Q: What surface does this minibinder cover on its target, a CARD domain-containing protein from Cyprinodontoidei?

The target sequence, possibly one domain of the protein, is: SEEILTQLLDGLEADGIFKRSEKEEILQKNPIRANKARDTIDAVMKKGQRACRLMIKRLHQIDPTLSNQLSLSSDSSDLG

The 75-residue starting binder is: SNPYIKAMTRLEKIEYAEYLKKVIKAAGKLLKENKEAVENGAPPEKIMSDGNFDFVSEVYNQGKIVRQELKEELA

Predicted starting complex, target first:
């Protein structure tokens, strides 16, 4: 849901992955592009491997089922 | 072009491409399994929500784009 994305973005800001302005831009994007998840993934993937690992770790705190499914084939990332 | 990729060392690009290969595979598997579950009439609790489907679809799609970009930088 939208609350899950807000929590994810807050965590990634705290982790230093997003600046506050980047988070606010994603959250304020106009309604024509309602999929904040898409904007978040685009930004995270551009930033590199550490950003992706932190996103999945934060996702685990919010939706552990989805997080586990995305990390199932990853070797050591299970600890995250 | 992507300034984060341009700033990576060659080793960092190799490692990220390998990591993305695994992420793309996991996301693709989830999408395939969900498609099969829907086609087989699985109950709603066994299929992805529209939001989760969009999230995983974007992980898959964007992961492929960035991995291809890394491969071009390494060529």
């Amino acid at each position: 849901s939208e609350e899950i994305l807000t929590q994810l973005l807050d965590g990634l800001e705290a982790d230093g992955i997003f600046k506050r302005s980047e988070k606010e831009e994603i959250l304020q994007k106009n309604p024509i592009r309602a999929n904040k998840a898409r904007d978040t993934i685009d930004a995270v993937m551009k930033k590199g491997q550490r950003a992706c690992r932190l996103m999945i770790k934060r996702l685990h705190q919010i939706d552990p089922t989805l997080s586990n499914q995305l990390s199932l084939s990853s070797d050591s990332s299970d600890l995250g | 072009s992507n300034p984060y990729i341009k700033a990576m060392t060659r080793l960092e690009k190799i490692e990220y491409a390998e990591y993305l290969k695994k992420v793309i595979k996991a996301a693709g598997k989830l999408l395939k399994e969900n498609k099969e579950a829907v086609e087989n009439g699985a109950p709603p609790e066994k299929i992805m929500s529209d939001g989760n489907f969009d999230f995983v679809s974007e992980v898959y799609n964007q992961g492929k784009i960035v991995r291809q970009e890394l491969k071009e930088e390494l060529a």

A: It covers a mostly helical surface, where hydrophobic target residues such as I41, M45, L59, L66 and L70 lie alongside charged and polar ones. The binder's second and third helices supply most of the contact. All structures and outcomes here come from computation, with nothing measured.

Q: In the first round, does F55I improve binding to the target?

A: Yes, it is predicted to, and it becomes the current lead. On the binder's third helix, F55 rests against target L8, I41, M55, L59 and L66. Isoleucine keeps L59 and otherwise turns to target I4 and L5. Binder Y16 loses target C52 and binder V59 loses target M45, but the smaller branched side chain may fit this hydrophobic patch well enough to compensate.

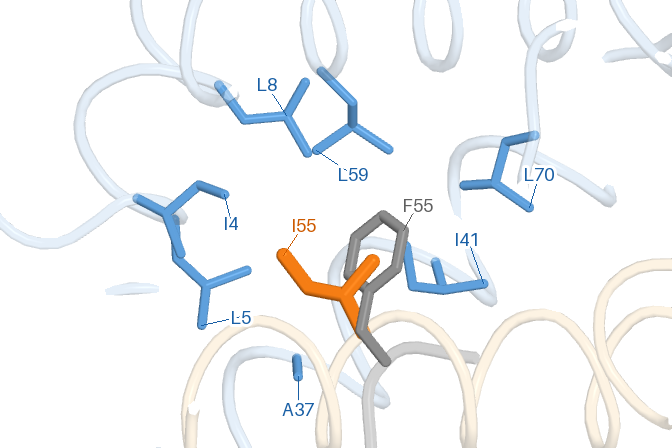
F55I is shown with the old side chain gray, the new one orange, and target residues including I4, L5 and L59 blue. These views use one predicted model apiece and draw its polar contacts as dashes; the text goes by what most predictions agree on, which may be fewer bonds.

Q: Does D54K undermine what the current lead already does well?

A: Yes, predicted binding falls sharply. Binder D54, on the third helix, sits against target A34, whereas the lysine variant cannot be placed reliably. Repulsion from nearby target R33 and R38 is a plausible cause.

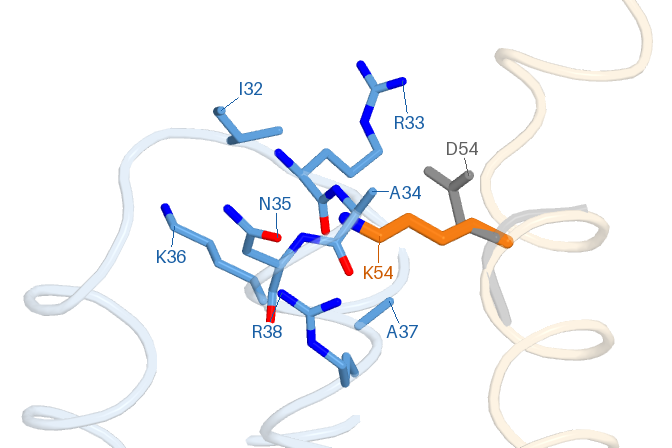
D54K is laid onto the earlier pose beside target R33, A34 and R38.

Q: Should the G63S variant bind worse than the current lead?

A: No, it should bind about the same, so the lead stays. Glycine and serine at this third-helix position both only graze target M45.

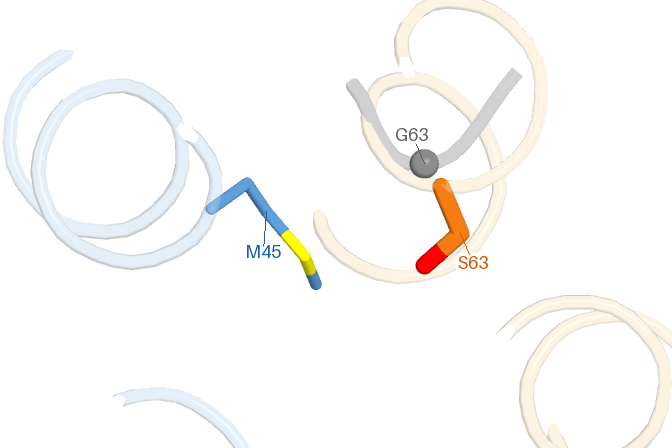
G63S is shown beside target M45.

Q: Suppose I claim that N52F makes a better binder. Do you agree?

A: I disagree; it is predicted to bind far worse. Binder N52, on the third helix, hydrogen-bonds to target D63 and touches L66. With phenylalanine, no dependable pose emerges. The rigid ring may be too bulky for the site.

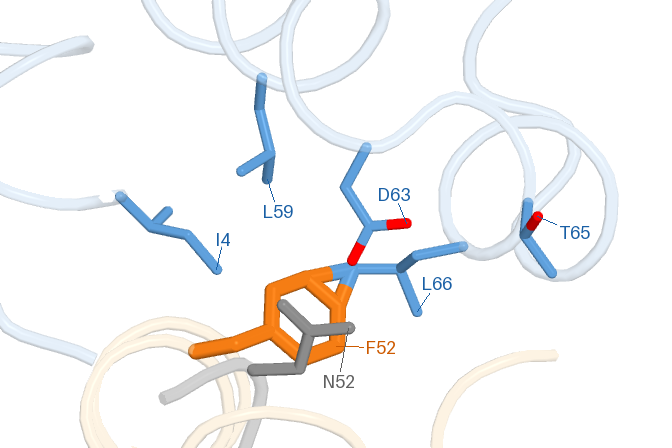
N52F is shown near target D63, T65 and L66.

Q: Would you keep or drop N52L?

A: Keep it; predicted binding improves, and it joins F55I in the current lead. Leucine gives up the hydrogen bond to target D63 but stays against L66, while binder L20 and V59 gain contact with target M45. That bond therefore looks dispensable, and phenylalanine's problem is more likely size or shape.

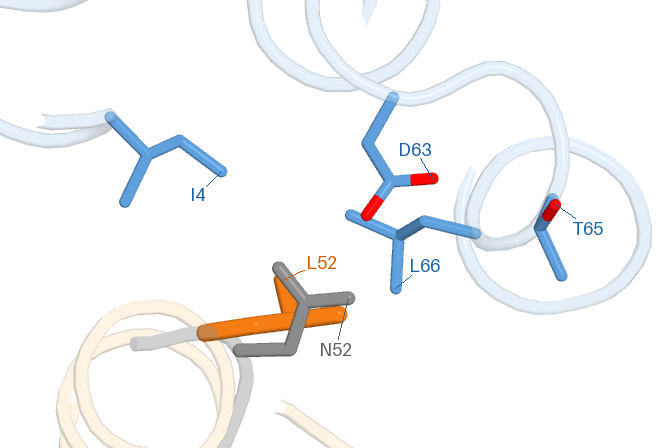
N52L is shown near target I4, D63 and L66.

Q: How does E15R+D50H+G63S stack up against the current lead?

A: Far behind it in the predictions. In the lead, binder E15 on the second helix and D50 and G63 on the third only brush target Q49, R33 and M45, respectively. The variant has no trustworthy pose. G63S alone changes little on an earlier lead, which casts suspicion on replacing the two acids without singling out either.

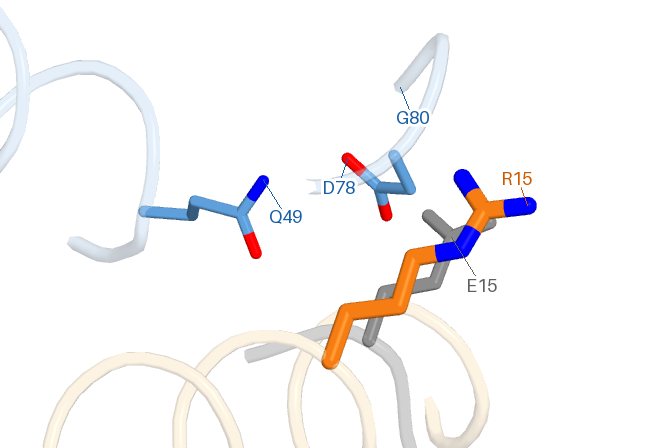
E15R is overlaid on the earlier pose near target Q49, D78 and G80.

Q: Does V56N improve binding?

A: No, it makes predicted binding much worse. Binder V56, on the third helix, lightly touches target L66 and L70, and the variant finds no convincing placement. A polar amide may be costly beside these leucines, whose side chains offer no hydrogen bonds.

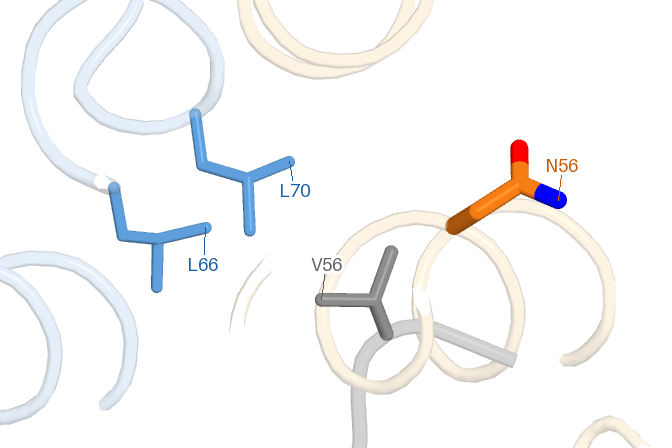
V56N is superimposed on the earlier pose beside target L66 and L70.

Q: Does L30Y+L52I+I55M undermine the current lead?

A: Yes, severely, according to the predictions. In the lead, binder L30 on the second helix meets target Q69 and L70, binder L52 meets target L66, and binder I55 meets target I4, L5 and L59. The variant's pose is uncertain. Shape seems to matter as well as hydrophobicity, though no single mutation can be blamed.

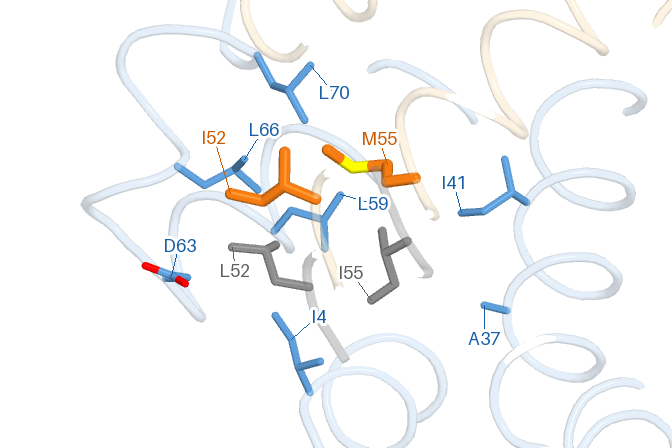
I55M and L52I are laid onto the earlier pose near target I4, L59 and L66.

Q: Should we expect Y16N to bind worse than the current lead?

A: Yes, it is expected to bind worse. Binder Y16, on the second helix, lies against target G48 and Q49 and hydrogen-bonds to the backbone of target M45. Asparagine keeps the first two contacts and bonds to the Q49 backbone, but loses M45, probably because it is too short.

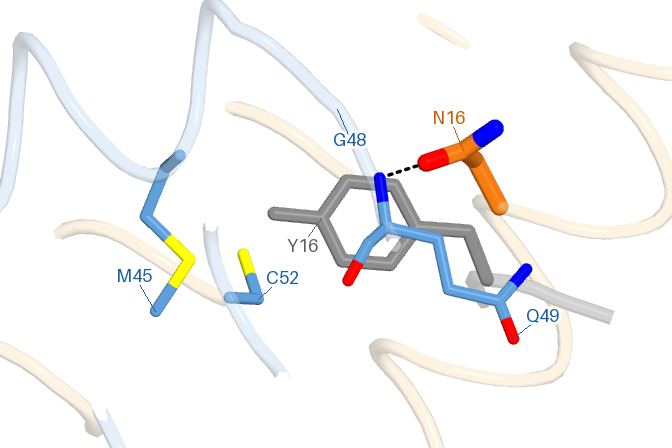
Y16N is shown with target M45, G48, Q49 and C52.

Q: Would you keep the E58V variant or drop it?

A: Drop it; modelled binding suffers. Binder E58, on the third helix, contacts target A37, R38 and I41, and valine keeps only R38 and I41. Binder L20 also loses target M45, and binder Q62 loses target I41. Valine's branching close to the backbone may disturb the surrounding fit.

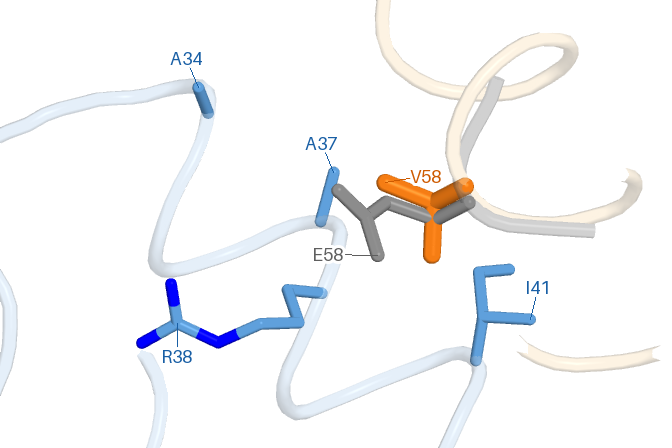
E58V is shown beside target A37, R38 and I41.

Q: Where does K29E stand against the current lead?

A: Roughly level in predicted binding, so it is not carried forward. Either side chain at this second-helix position only skims target Q69. Binder L30 loses its own contact with that glutamine, at little apparent cost.

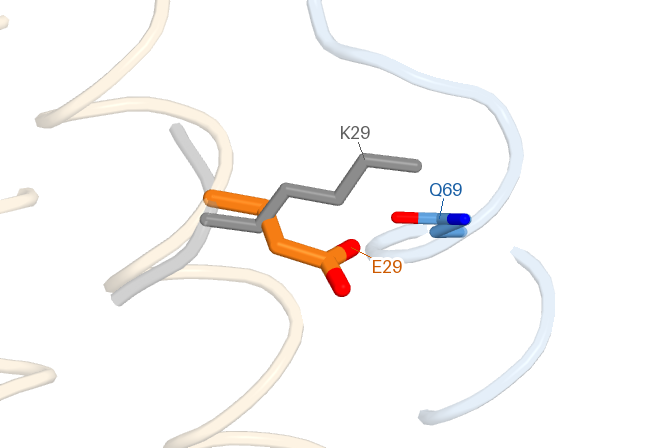
K29E is shown next to target Q69.

Q: And how does D54E stack up?

A: It is also predicted to be about level, leaving the lead unchanged. Both acids form a salt bridge with target R33 and rest on A34. Taken with D54K, this suggests that charge matters more than length here.

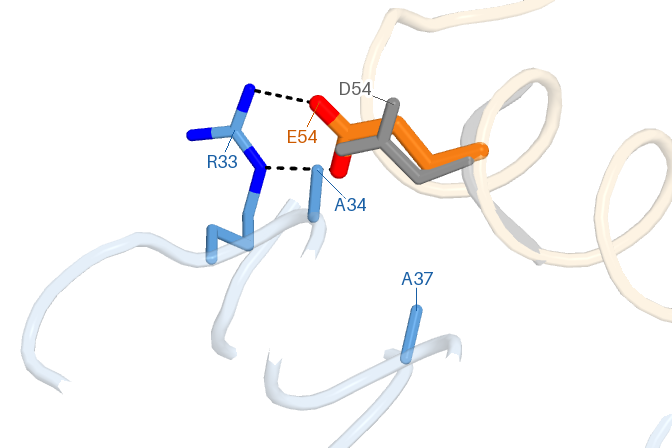
D54E is shown with target R33, A34 and A37.

Q: Does N2W+K29Y+E58A improve binding?

A: Yes, computed binding improves, and all three mutations enter the current lead. In the binder's opening loop, W2 touches target K46, as asparagine does. Binder Y29 settles against target Q69, which lysine hardly reaches. Binder A58 keeps target A37 and I41 but releases R38, which binder Q62 picks up. Meanwhile, binder Y4 loses target K46 and binder V59 loses target M45.

The tyrosine's broad ring may add useful surface, and alanine suits a helix better than valine does, but this round cannot apportion the credit.

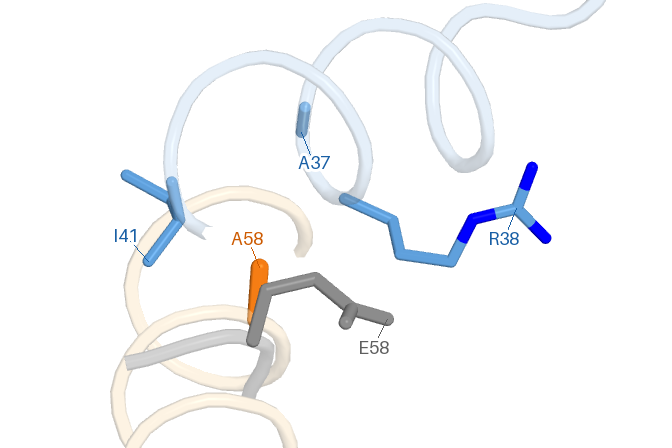
E58A is shown beside target A37, R38 and I41.

Q: Does Q62K undermine what this lead does well?

A: No, it keeps pace in the predictions, and the lead retains glutamine. Binder Q62, on the third helix, touches target R38 and hydrogen-bonds to D42. Lysine touches target I41 and forms a salt bridge with D42, while binder A58 gains target R38. One polar interaction seems to substitute for the other.

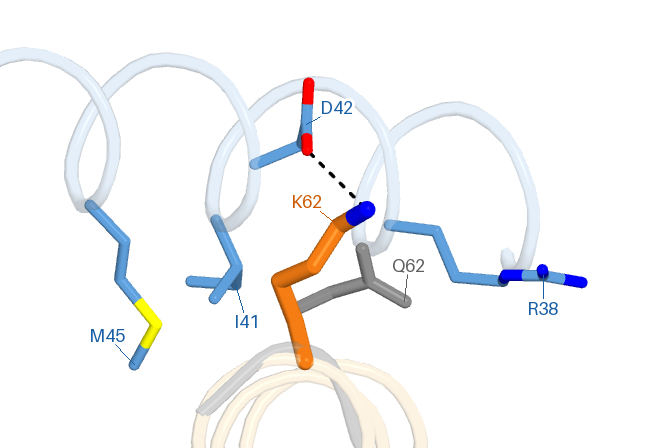
Q62K is shown with target R38, I41 and D42.

Q: Should K22D bind worse than the current lead?

A: No, it should bind about as well, and the lead stands. Both residues at this second-helix position contact the uncharged target S73, which may explain the indifference to charge. Binder Y4 gains target K46 and binder L52 gains target D63, without evident benefit.

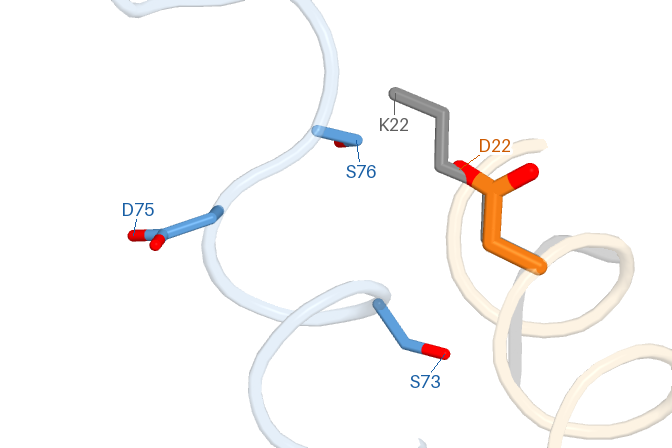
K22D is shown near target S73, D75 and S76.

Q: My claim is that Y16N+Y19Q+D50E beats the current lead. Agree or disagree?

A: Disagree; its predicted binding is far worse. Binder N16 loses the backbone hydrogen bond to target M45 and the contact with C52. Binder Y19, also on the second helix, spans target Q49, C52 and R53, whereas glutamine reaches only Q49. Either acid at binder position 50 forms a salt bridge with target R33.

Elsewhere, target K46 trades binder W2 for Y4 and I5, and binder L52 gains target D63. Losing both aromatic rings is the likeliest cause of the drop.

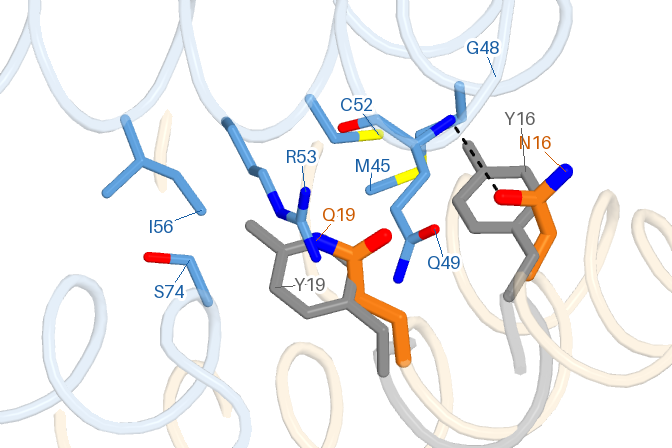
Y19Q and Y16N are shown with target M45, Q49, C52 and R53.

Q: Would you keep or drop W2N+D50E+G51E?

A: Either way; predicted binding hardly shifts, so the lead stays. Binder position 2 still touches target K46, and binder position 50 still pairs with target R33. On the third helix, binder G51 only grazes target I4 and R33, while glutamate contacts target E2, E3, I4 and R33 and hydrogen-bonds to the backbone of E3, I4 and L5.

Binder Y4 also gains target K46, and binder Y16 gains a backbone hydrogen bond to target Q49, but binder I55 loses target L5. The contacts do not explain why these additions bring no net gain.

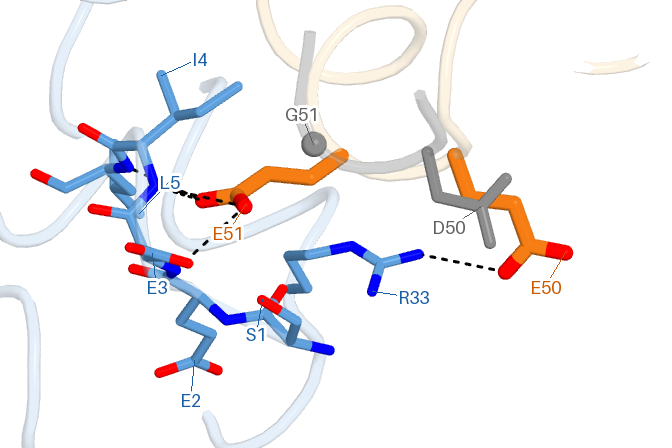
G51E and D50E are shown near target E2, E3, I4, L5 and R33.

Q: How does D50E alone compare with the current lead?

A: It is modelled as roughly level, and the lead keeps aspartate. The salt bridge with target R33 survives the longer side chain. This supports attributing the decline with Y16N+Y19Q+D50E to the tyrosine replacements.

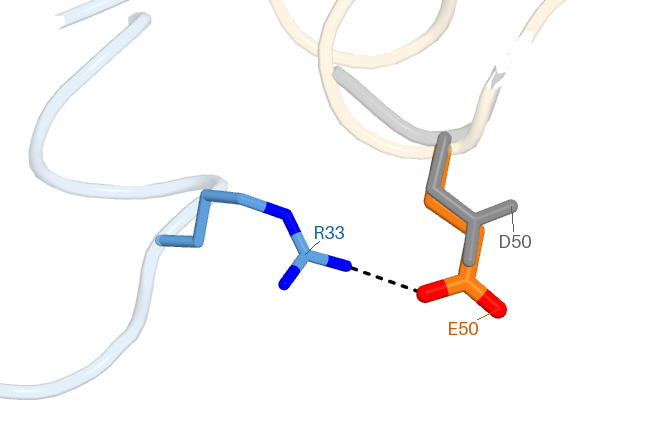
D50E is shown beside target R33.

Q: Does Y16I+Q62S+E69R improve binding?

A: No, it makes predicted binding far worse. Binder I16 keeps target G48 and Q49 but loses C52 and the hydrogen bond to the M45 backbone. Binder S62 still touches target D42, but loses that hydrogen bond and the contact with R38. On the third helix, binder E69 brushes target K46, while arginine has no stable partner.

Binder Y4 and A58 gain target K46 and R38, respectively. The lost hydrogen bonds may outweigh those gains, though the mutations are not separated here.

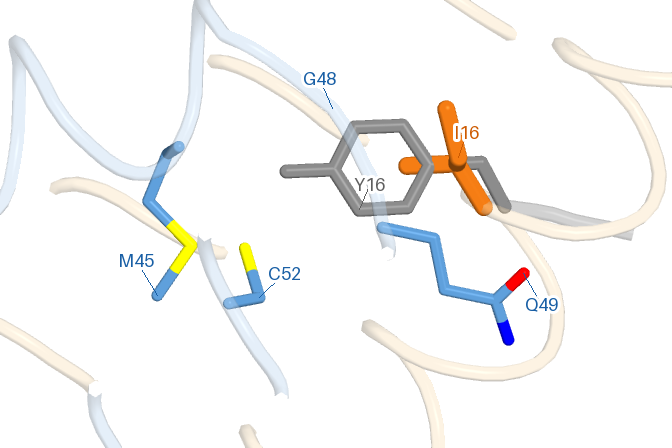
Y16I is shown with target M45, G48, Q49 and C52.

Q: Which design ranks best overall?

A: The one carrying N2W+K29Y+N52L+F55I+E58A. It is predicted to bind far better than the start, with a confidently modelled interface.

Its sequence is: SWPYIKAMTRLEKIEYAEYLKKVIKAAGYLLKENKEAVENGAPPEKIMSDGLFDIVSAVYNQGKIVRQELKEELA

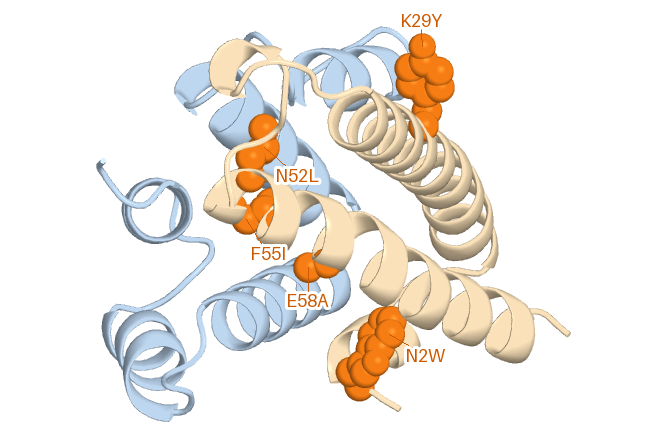
The whole final complex shows the target in pale blue, the binder in pale orange, and side chains that differ from the start as orange spheres.

Q: So what does this target want from a binder?

A: On the binder's third helix, the predictions favor medium-sized aliphatic side chains: L52 against target L66, I55 against target I4, L5 and L59, and V56 near target L66 and L70. They also favor acids at binder positions 50 and 54, facing target R33, with either aspartate or glutamate serving. Binder position 62 can engage target D42 with glutamine or lysine.

On the second helix, they favor tyrosine at position 16, reaching the target's M45 backbone, and probably at 19, covering target Q49, C52 and R53. Binder W2, Y29 and A58 are supported only as a set, while charge reversals at binder positions 22 and 29 matter little.

The predictions argue against giving the binder phenylalanine at 52, lysine at 54, asparagine at 16 or 56, or valine at 58, and against the combined reshaping in L30Y+L52I+I55M. Overall, they favor well-fitted hydrophobic side chains, with tyrosines and acids meeting the polar surface around them.